# A nanobody against an N-acetyltransferase domain

An arginine projects from one helix of an N-acetyltransferase domain-containing protein, beside the strand that opens the chain. This helix and strand form the site for the nanobody considered here. All structures and binding outcomes described below are computed predictions, not measurements.

Target sequence: MKTYEFKHNIPTLEEYKYLCDSVGWSNYMNFEVAETSLKNSIHCITVKDNEQIIGMGRIVGDGSIYFYIQDIVVHPEYQKHGIGKEIMHRLVAYLHENAPDKAFVGLFASQDKESFYEKFDFKDYSPNMTGMFTVISK

Starting nanobody: QVQLQESGGGLVQAGGSLRLSCAASGNISSIGSMGWYRQAPGKEREFVAGIGEVYFELADSVKGRFTISRDNAKNTVYLQMNSLKPEDTAVYYCAATDYTYRKTYWGQGTQVTVSS

The two are predicted to dock like this:
Amino acid sequence: MKTYEFKHNIPTLEEYKYLCDSVGWSNYMNFEVAETSLKNSIHCITVKDNEQIIGMGRIVGDGSIYFYIQDIVVHPEYQKHGIGKEIMHRLVAYLHENAPDKAFVGLFASQDKESFYEKFDFKDYSPNMTGMFTVISK
Amino acid sequence: QVQLQESGGGLVQAGGSLRLSCAASGNISSIGSMGWYRQAPGKEREFVAGIGEVYFELADSVKGRFTISRDNAKNTVYLQMNSLKPEDTAVYYCAATDYTYRKTYWGQGTQVTVSS
């Protein structure tokens, strides 16, 4: 079973673009501000295969009350090998170690992934609460 | 309950090599990762290397000199330490962390001494 190097750092802008491209996110991301966004991460995990980035995940938020898990991505050629699960374990471990009591942690789950995140104690509160978002267009 | 047994420490001259072993026993199905920390006199314990089912991690201070590996049949992890320096002198502790990353088990430690 092959293992991959996990690091507690942010990706370079080039690495971030590469991962976003690999999963079809490039048309939705504003790469002009991405370097600043990554530097403002509360915590970030990167995953490499011989110096090539193949996955990441991060926590954004205010570091105190509100935390949001974002950018969980594994390159398609490396999916279904447990990498996403290990990224989530490490992000959740970070929160349990470092987040204050009663910290609010959110995420959006893709369709049919709710049971995956429930293993990490995330709960779907629909229909009593519904996740909502908008995209600012200029 | 998990028990960890380290071996392989000792005295070595600078530039030399040692291989540490850590065998896990007990309720090993709960273990998500194993690894090594070290503590020099007067310093805090610091991470050296870790390995799990799909991941490994090396501290920046040992990258290129140390490697970590696992023998799943023996429930044993190894730390191969090459190009040893006097600053690598420390007690090396094996650690195992459950798959939720909330419980850590520790070995008793093994002394590594690197002389100039």

Residues are numbered sequentially along each chain, not by an antibody scheme. The arginine is the target's R90, which shares its helix with E86, H89, V92, A93 and H96, while the strand runs from Y4 to H8. The nanobody's CDR2 pairs with the strand, and its CDR3 lies against the helix. Every substitution is in the nanobody, and each variant is compared with the reference, the best design up to that point.

## CDR2 along the target's strand

With F56→H, computed binding goes down. In the reference, the F56 backbone hydrogen-bonds to the target's Y4 and F6, while its ring rests against T3, Y4 and E5. The variant cannot be placed with confidence. Histidine has the same backbone groups, so the likely cause is that its smaller, more polar ring covers the strand less well.

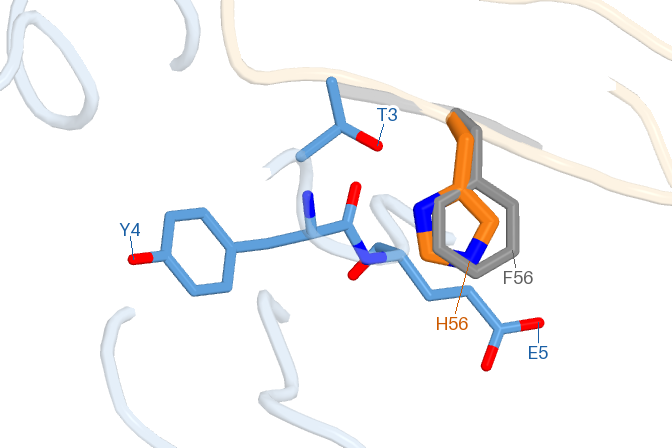
F56→H beside T3, Y4 and E5, with the old side chain in gray, the new one in orange and target residues in blue. The close-ups each come from a single predicted structure, whose polar contacts are dashed; a bond that most other predictions lack is treated as absent in the text.

E57→L lowers computed binding. The glutamate forms a hydrogen bond to the target's H8 and a salt bridge with R90, and leucine can make neither. No reliable pose emerges, but a hydrocarbon side chain plausibly suits these polar surroundings poorly.

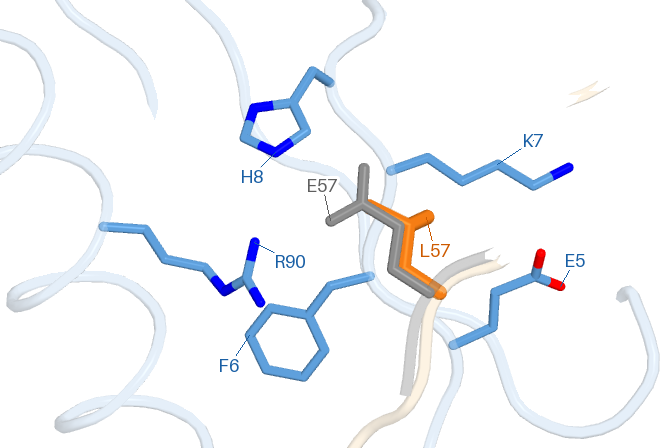
E57→L, overlaid on the reference pose, near the target's F6, H8 and R90.

Y55→S raises computed binding, and the variant becomes the reference. Tyrosine lies against the target's F6, E86 and R90 and hydrogen-bonds to R90, whereas serine keeps only the contact with F6. These contacts do not explain the gain, though the result suggests that a large ring is not obligatory here.

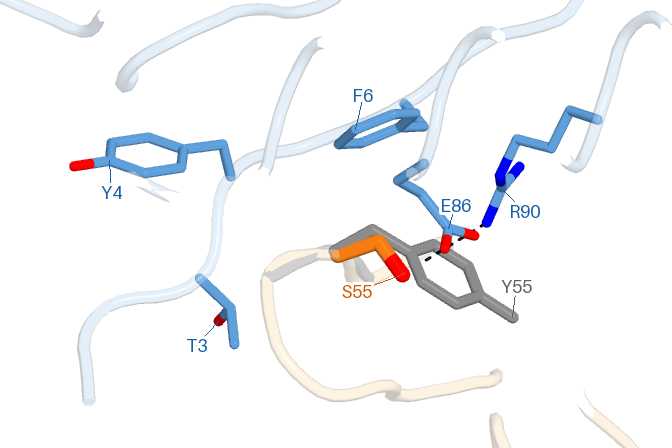
Y55→S among the target's F6, E86 and R90.

## CDR2 and the neighbouring loops

For I51→K + V54→N + R102→L, computed binding falls sharply. In the reference, I51 grazes the target's T3, V54 pairs its backbone with Y4 and sits against G82 and E86, and R102 leans on H96. The variant makes two hydrophobic positions polar and removes a charge from CDR3. Its placement is uncertain, and the loss cannot be assigned to any one substitution.

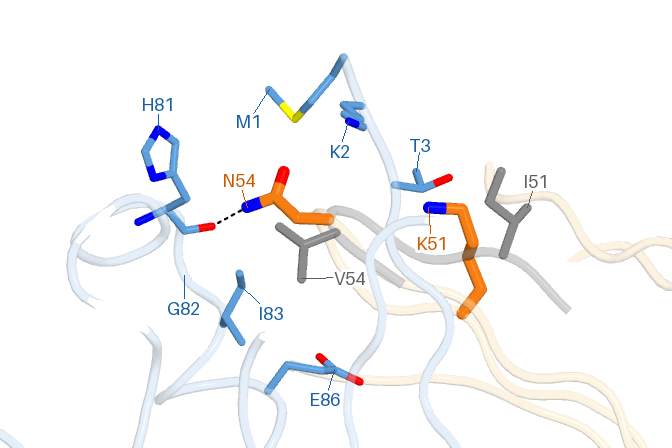
V54→N and I51→K near the target's T3, G82 and E86.

I51→N alone sends computed binding far down. The isoleucine's marginal contact with the target's T3 seems too slight to explain why the variant has no dependable pose. This side chain commonly faces a nanobody's core, so a polar replacement may unsettle the base of CDR2.

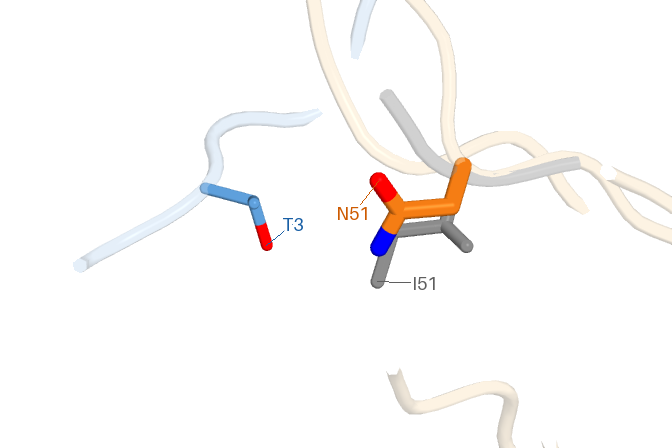
I51→N, overlaid on the reference pose, beside the target's T3.

Under V54→I + S55→R + F56→Y, computed binding drops steeply. These consecutive residues meet the target's strand, with V54 and F56 supplying the backbone pairing and S55 touching F6. All three side chains grow, and the new arginine brings positive charge near the target's R90. Crowding or repulsion could be responsible, but no trustworthy pose is available to distinguish them.

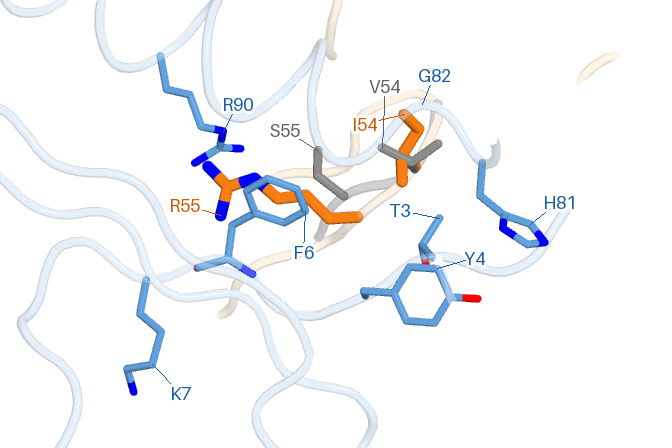
V54→I and S55→R, overlaid on the reference pose, near the target's Y4, F6, G82 and R90.

S55→F + T100→S + R102→S produces a large fall in computed binding. In the reference, S55 contacts the target's F6, T100 brushes A93 and R102 rests on H96. The variant, whose position is unresolved, removes the hydroxyl at 55 and shortens two side chains facing the helix. Any of these changes could contribute.

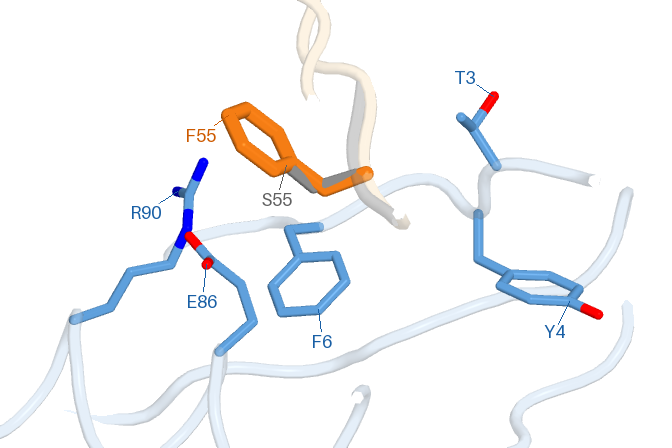
S55→F among the target's F6, E86 and R90.

## Around the target's R90

With I28→T + S55→Y + T97→I, computed binding goes up, and all three substitutions pass into the reference. The restored tyrosine again lies against the target's F6, E86 and R90 and hydrogen-bonds to R90. Positions 28 and 97 make no consistent target contact before or after.

Other contacts rearrange. The nanobody's S33 gains a hydrogen bond to R90, Y99 gains one to E86, and V54 reaches I83. Meanwhile, E57 loses its salt bridge with R90, Y99 its backbone hydrogen bond to H89, and Y101 its hydrogen bond to E86. Because this design differs from the start only at 28 and 97, that pair appears to help indirectly, perhaps by shaping the loops, although neither is tested alone.

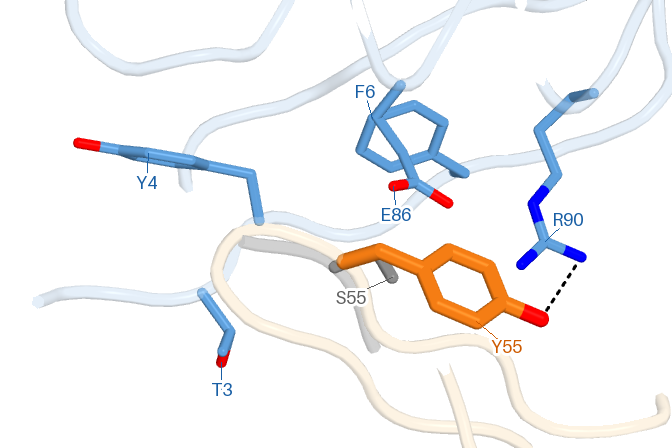
S55→Y among the target's F6, E86 and R90.

G52→R takes computed binding down by a wide margin. The glycine only skims the target's T3, and the variant cannot be positioned reliably. Glycine needs little room and permits unusual backbone angles, so a long, charged replacement may distort CDR2 or crowd the helix near R90.

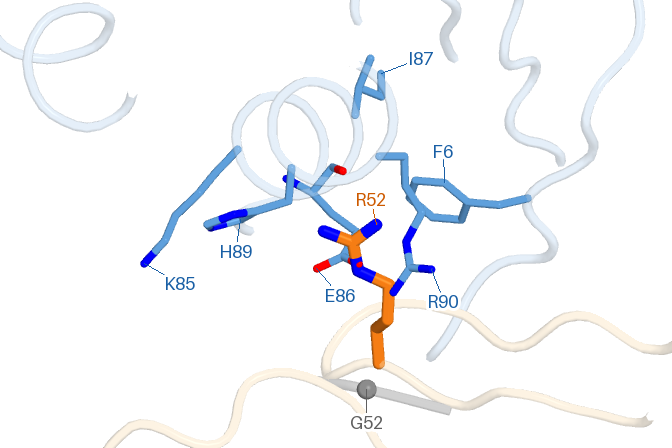
G52→R, overlaid on the reference pose, near the target's F6, E86, H89 and R90.

After Y55→F, computed binding is much lower. The ring still lies against the target's F6, E86 and R90, but without a hydroxyl it cannot hydrogen-bond to R90. The nanobody's S33 and Y99 also lose their hydrogen bonds to that arginine, while the E57 salt bridge returns and V54 trades I83 for G82. The hydroxyl seems to organize the polar groups around R90. Given the earlier result with serine, it may matter chiefly when a ring occupies this space.

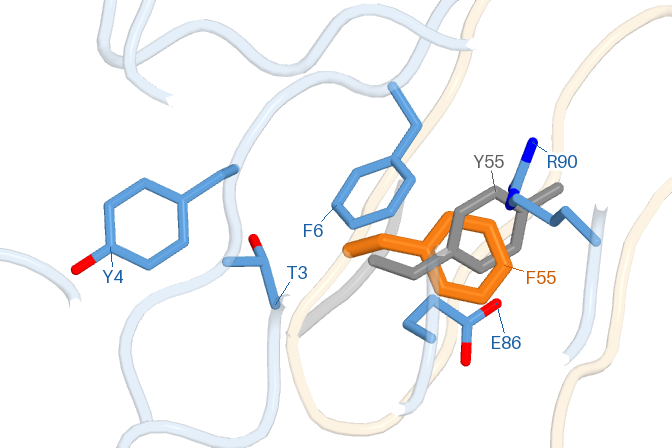
Y55→F beside the target's F6, E86 and R90.

## CDR3 and CDR2 against the helix

R102→Y lifts computed binding substantially and gives a new reference. The arginine rests on and hydrogen-bonds to the target's H96 and forms a salt bridge with D121. Tyrosine instead spreads across H89, V92, A93 and H96 and hydrogen-bonds to H89. A flat ring probably suits this patch of histidines and small hydrophobic residues better than a flexible, charged chain. Elsewhere, the nanobody's E57 exchanges its hydrogen bond to H8 for contact with F6, and V54 leaves I83.

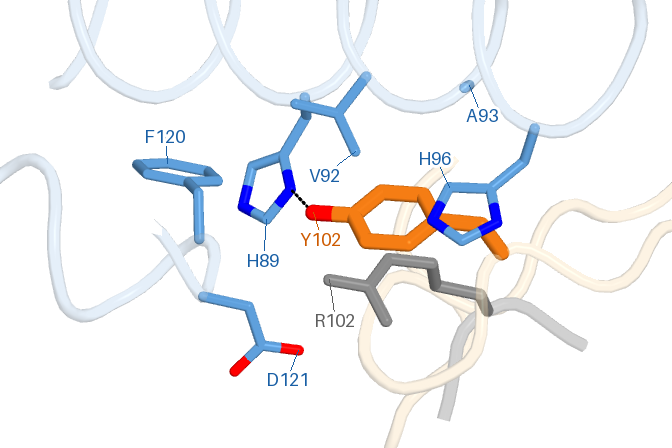
R102→Y against the target's H89, V92, A93 and H96, with D121 nearby.

When Y55→F is made in this reference, computed binding goes down markedly. As before, the ring keeps its contacts, positions 55 and 33 lose their hydrogen bonds to the target's R90, and the E57 salt bridge reappears. Neither that bridge nor Y102 appears to compensate for the missing hydroxyl.

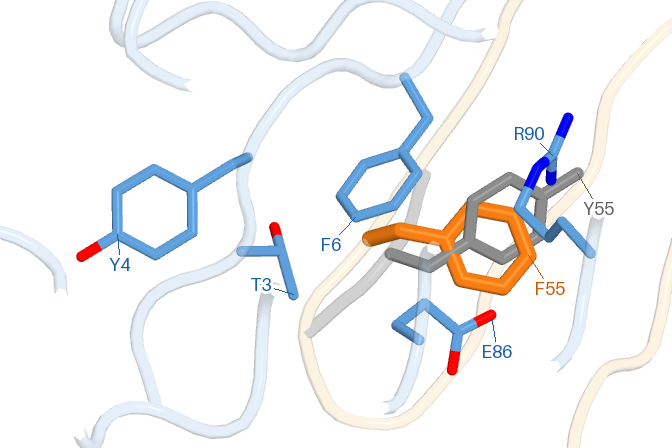
Y55→F in the design carrying Y102, beside the target's F6, E86 and R90.

F56→T + Y99→H + Y102→H brings a steep decline in computed binding. In the reference, F56 covers the target's strand and Y102 its helix, while Y99 lies against E86 and H89 and hydrogen-bonds to E86 and R90. The variant yields no credible pose. Shrinking all three aromatics plausibly weakens both halves of the interface, but their shares cannot be separated.

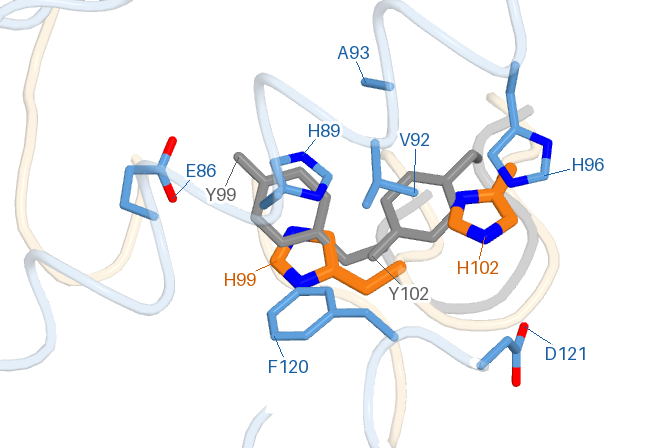
Y102→H and Y99→H along the target's E86, H89, V92, A93 and H96.

With V54→M + Y99→D + Y102→H, computed binding sinks far below the reference. Methionine lengthens the side chain that sits against the target's E86, aspartate puts negative charge where Y99 hydrogen-bonds to that same glutamate, and histidine offers the helix a smaller ring. Each is a possible cause, and the variant's placement is too uncertain to favor one.

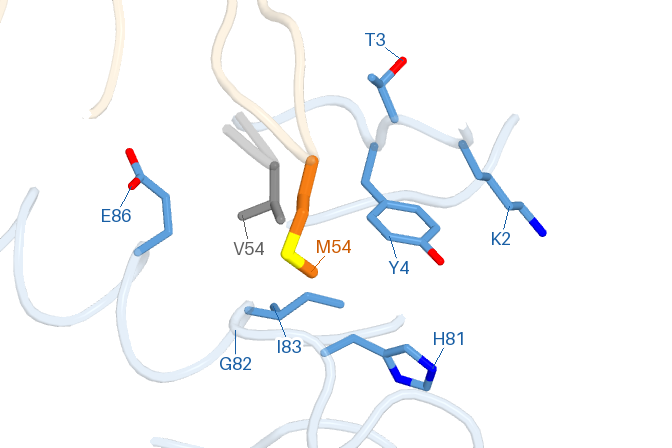
V54→M near the target's Y4, G82, I83 and E86.

## The loop before the helix

V54→N alone cuts computed binding heavily. Asparagine keeps the backbone pairing with the target's Y4, but gives up valine's contact with E86 and hydrogen-bonds to the backbone of H81 and G82. The nanobody's E57 also regains its hydrogen bond to H8. The added bonds may fail to repay the cost of removing water from an amide, in a space that a compact hydrophobic group fills well.

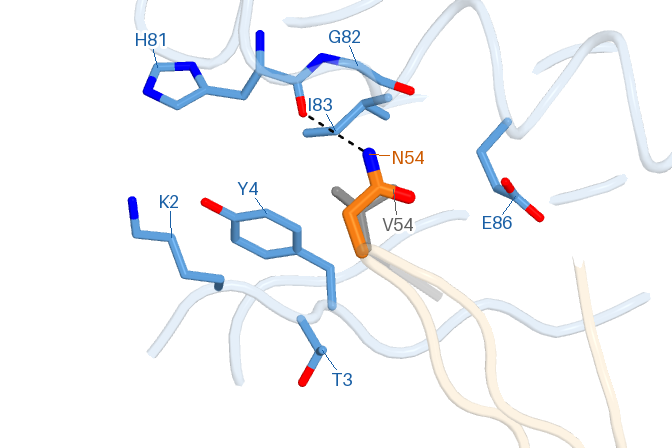
V54→N near the target's Y4, H81, G82 and E86.

## The interface as a whole

The best design carries I28→T + T97→I + R102→Y, with position 55 back at its original tyrosine. Its computed binding is far above that of the start, and its interface is predicted with confidence.

Final nanobody: QVQLQESGGGLVQAGGSLRLSCAASGNTSSIGSMGWYRQAPGKEREFVAGIGEVYFELADSVKGRFTISRDNAKNTVYLQMNSLKPEDTAVYYCAAIDYTYYKTYWGQGTQVTVSS

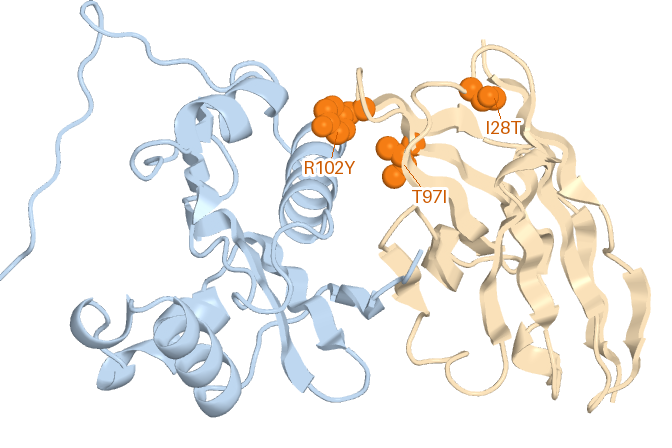
The final complex, with the target in pale blue, the nanobody in pale orange and side chains that differ from the start as orange spheres.

The predictions favor a binder that pairs with the target's strand and covers the adjacent helix with aromatic rings. Along the strand, they favor a compact hydrophobic valine at 54, phenylalanine at 56 and glutamate over leucine at 57, supported by I51 and G52. The framework's D60 and K63 form salt bridges with the target's K7 and E5, although their contribution is untested.

On the helix, the target's R90 is best served by hydroxyls from the binder's S33, Y55 and Y99, with Y99 also engaging E86. The patch from H89 to H96 prefers tyrosine to arginine at 102, the largest predicted gain from a single substitution.

The predictions argue against polar residues at 51 and 54, arginine at 52, histidine at 56 and a ring without its hydroxyl at 55. They also discourage pursuing salt bridges or extra hydrogen bonds at the expense of side chains that already fit the surface.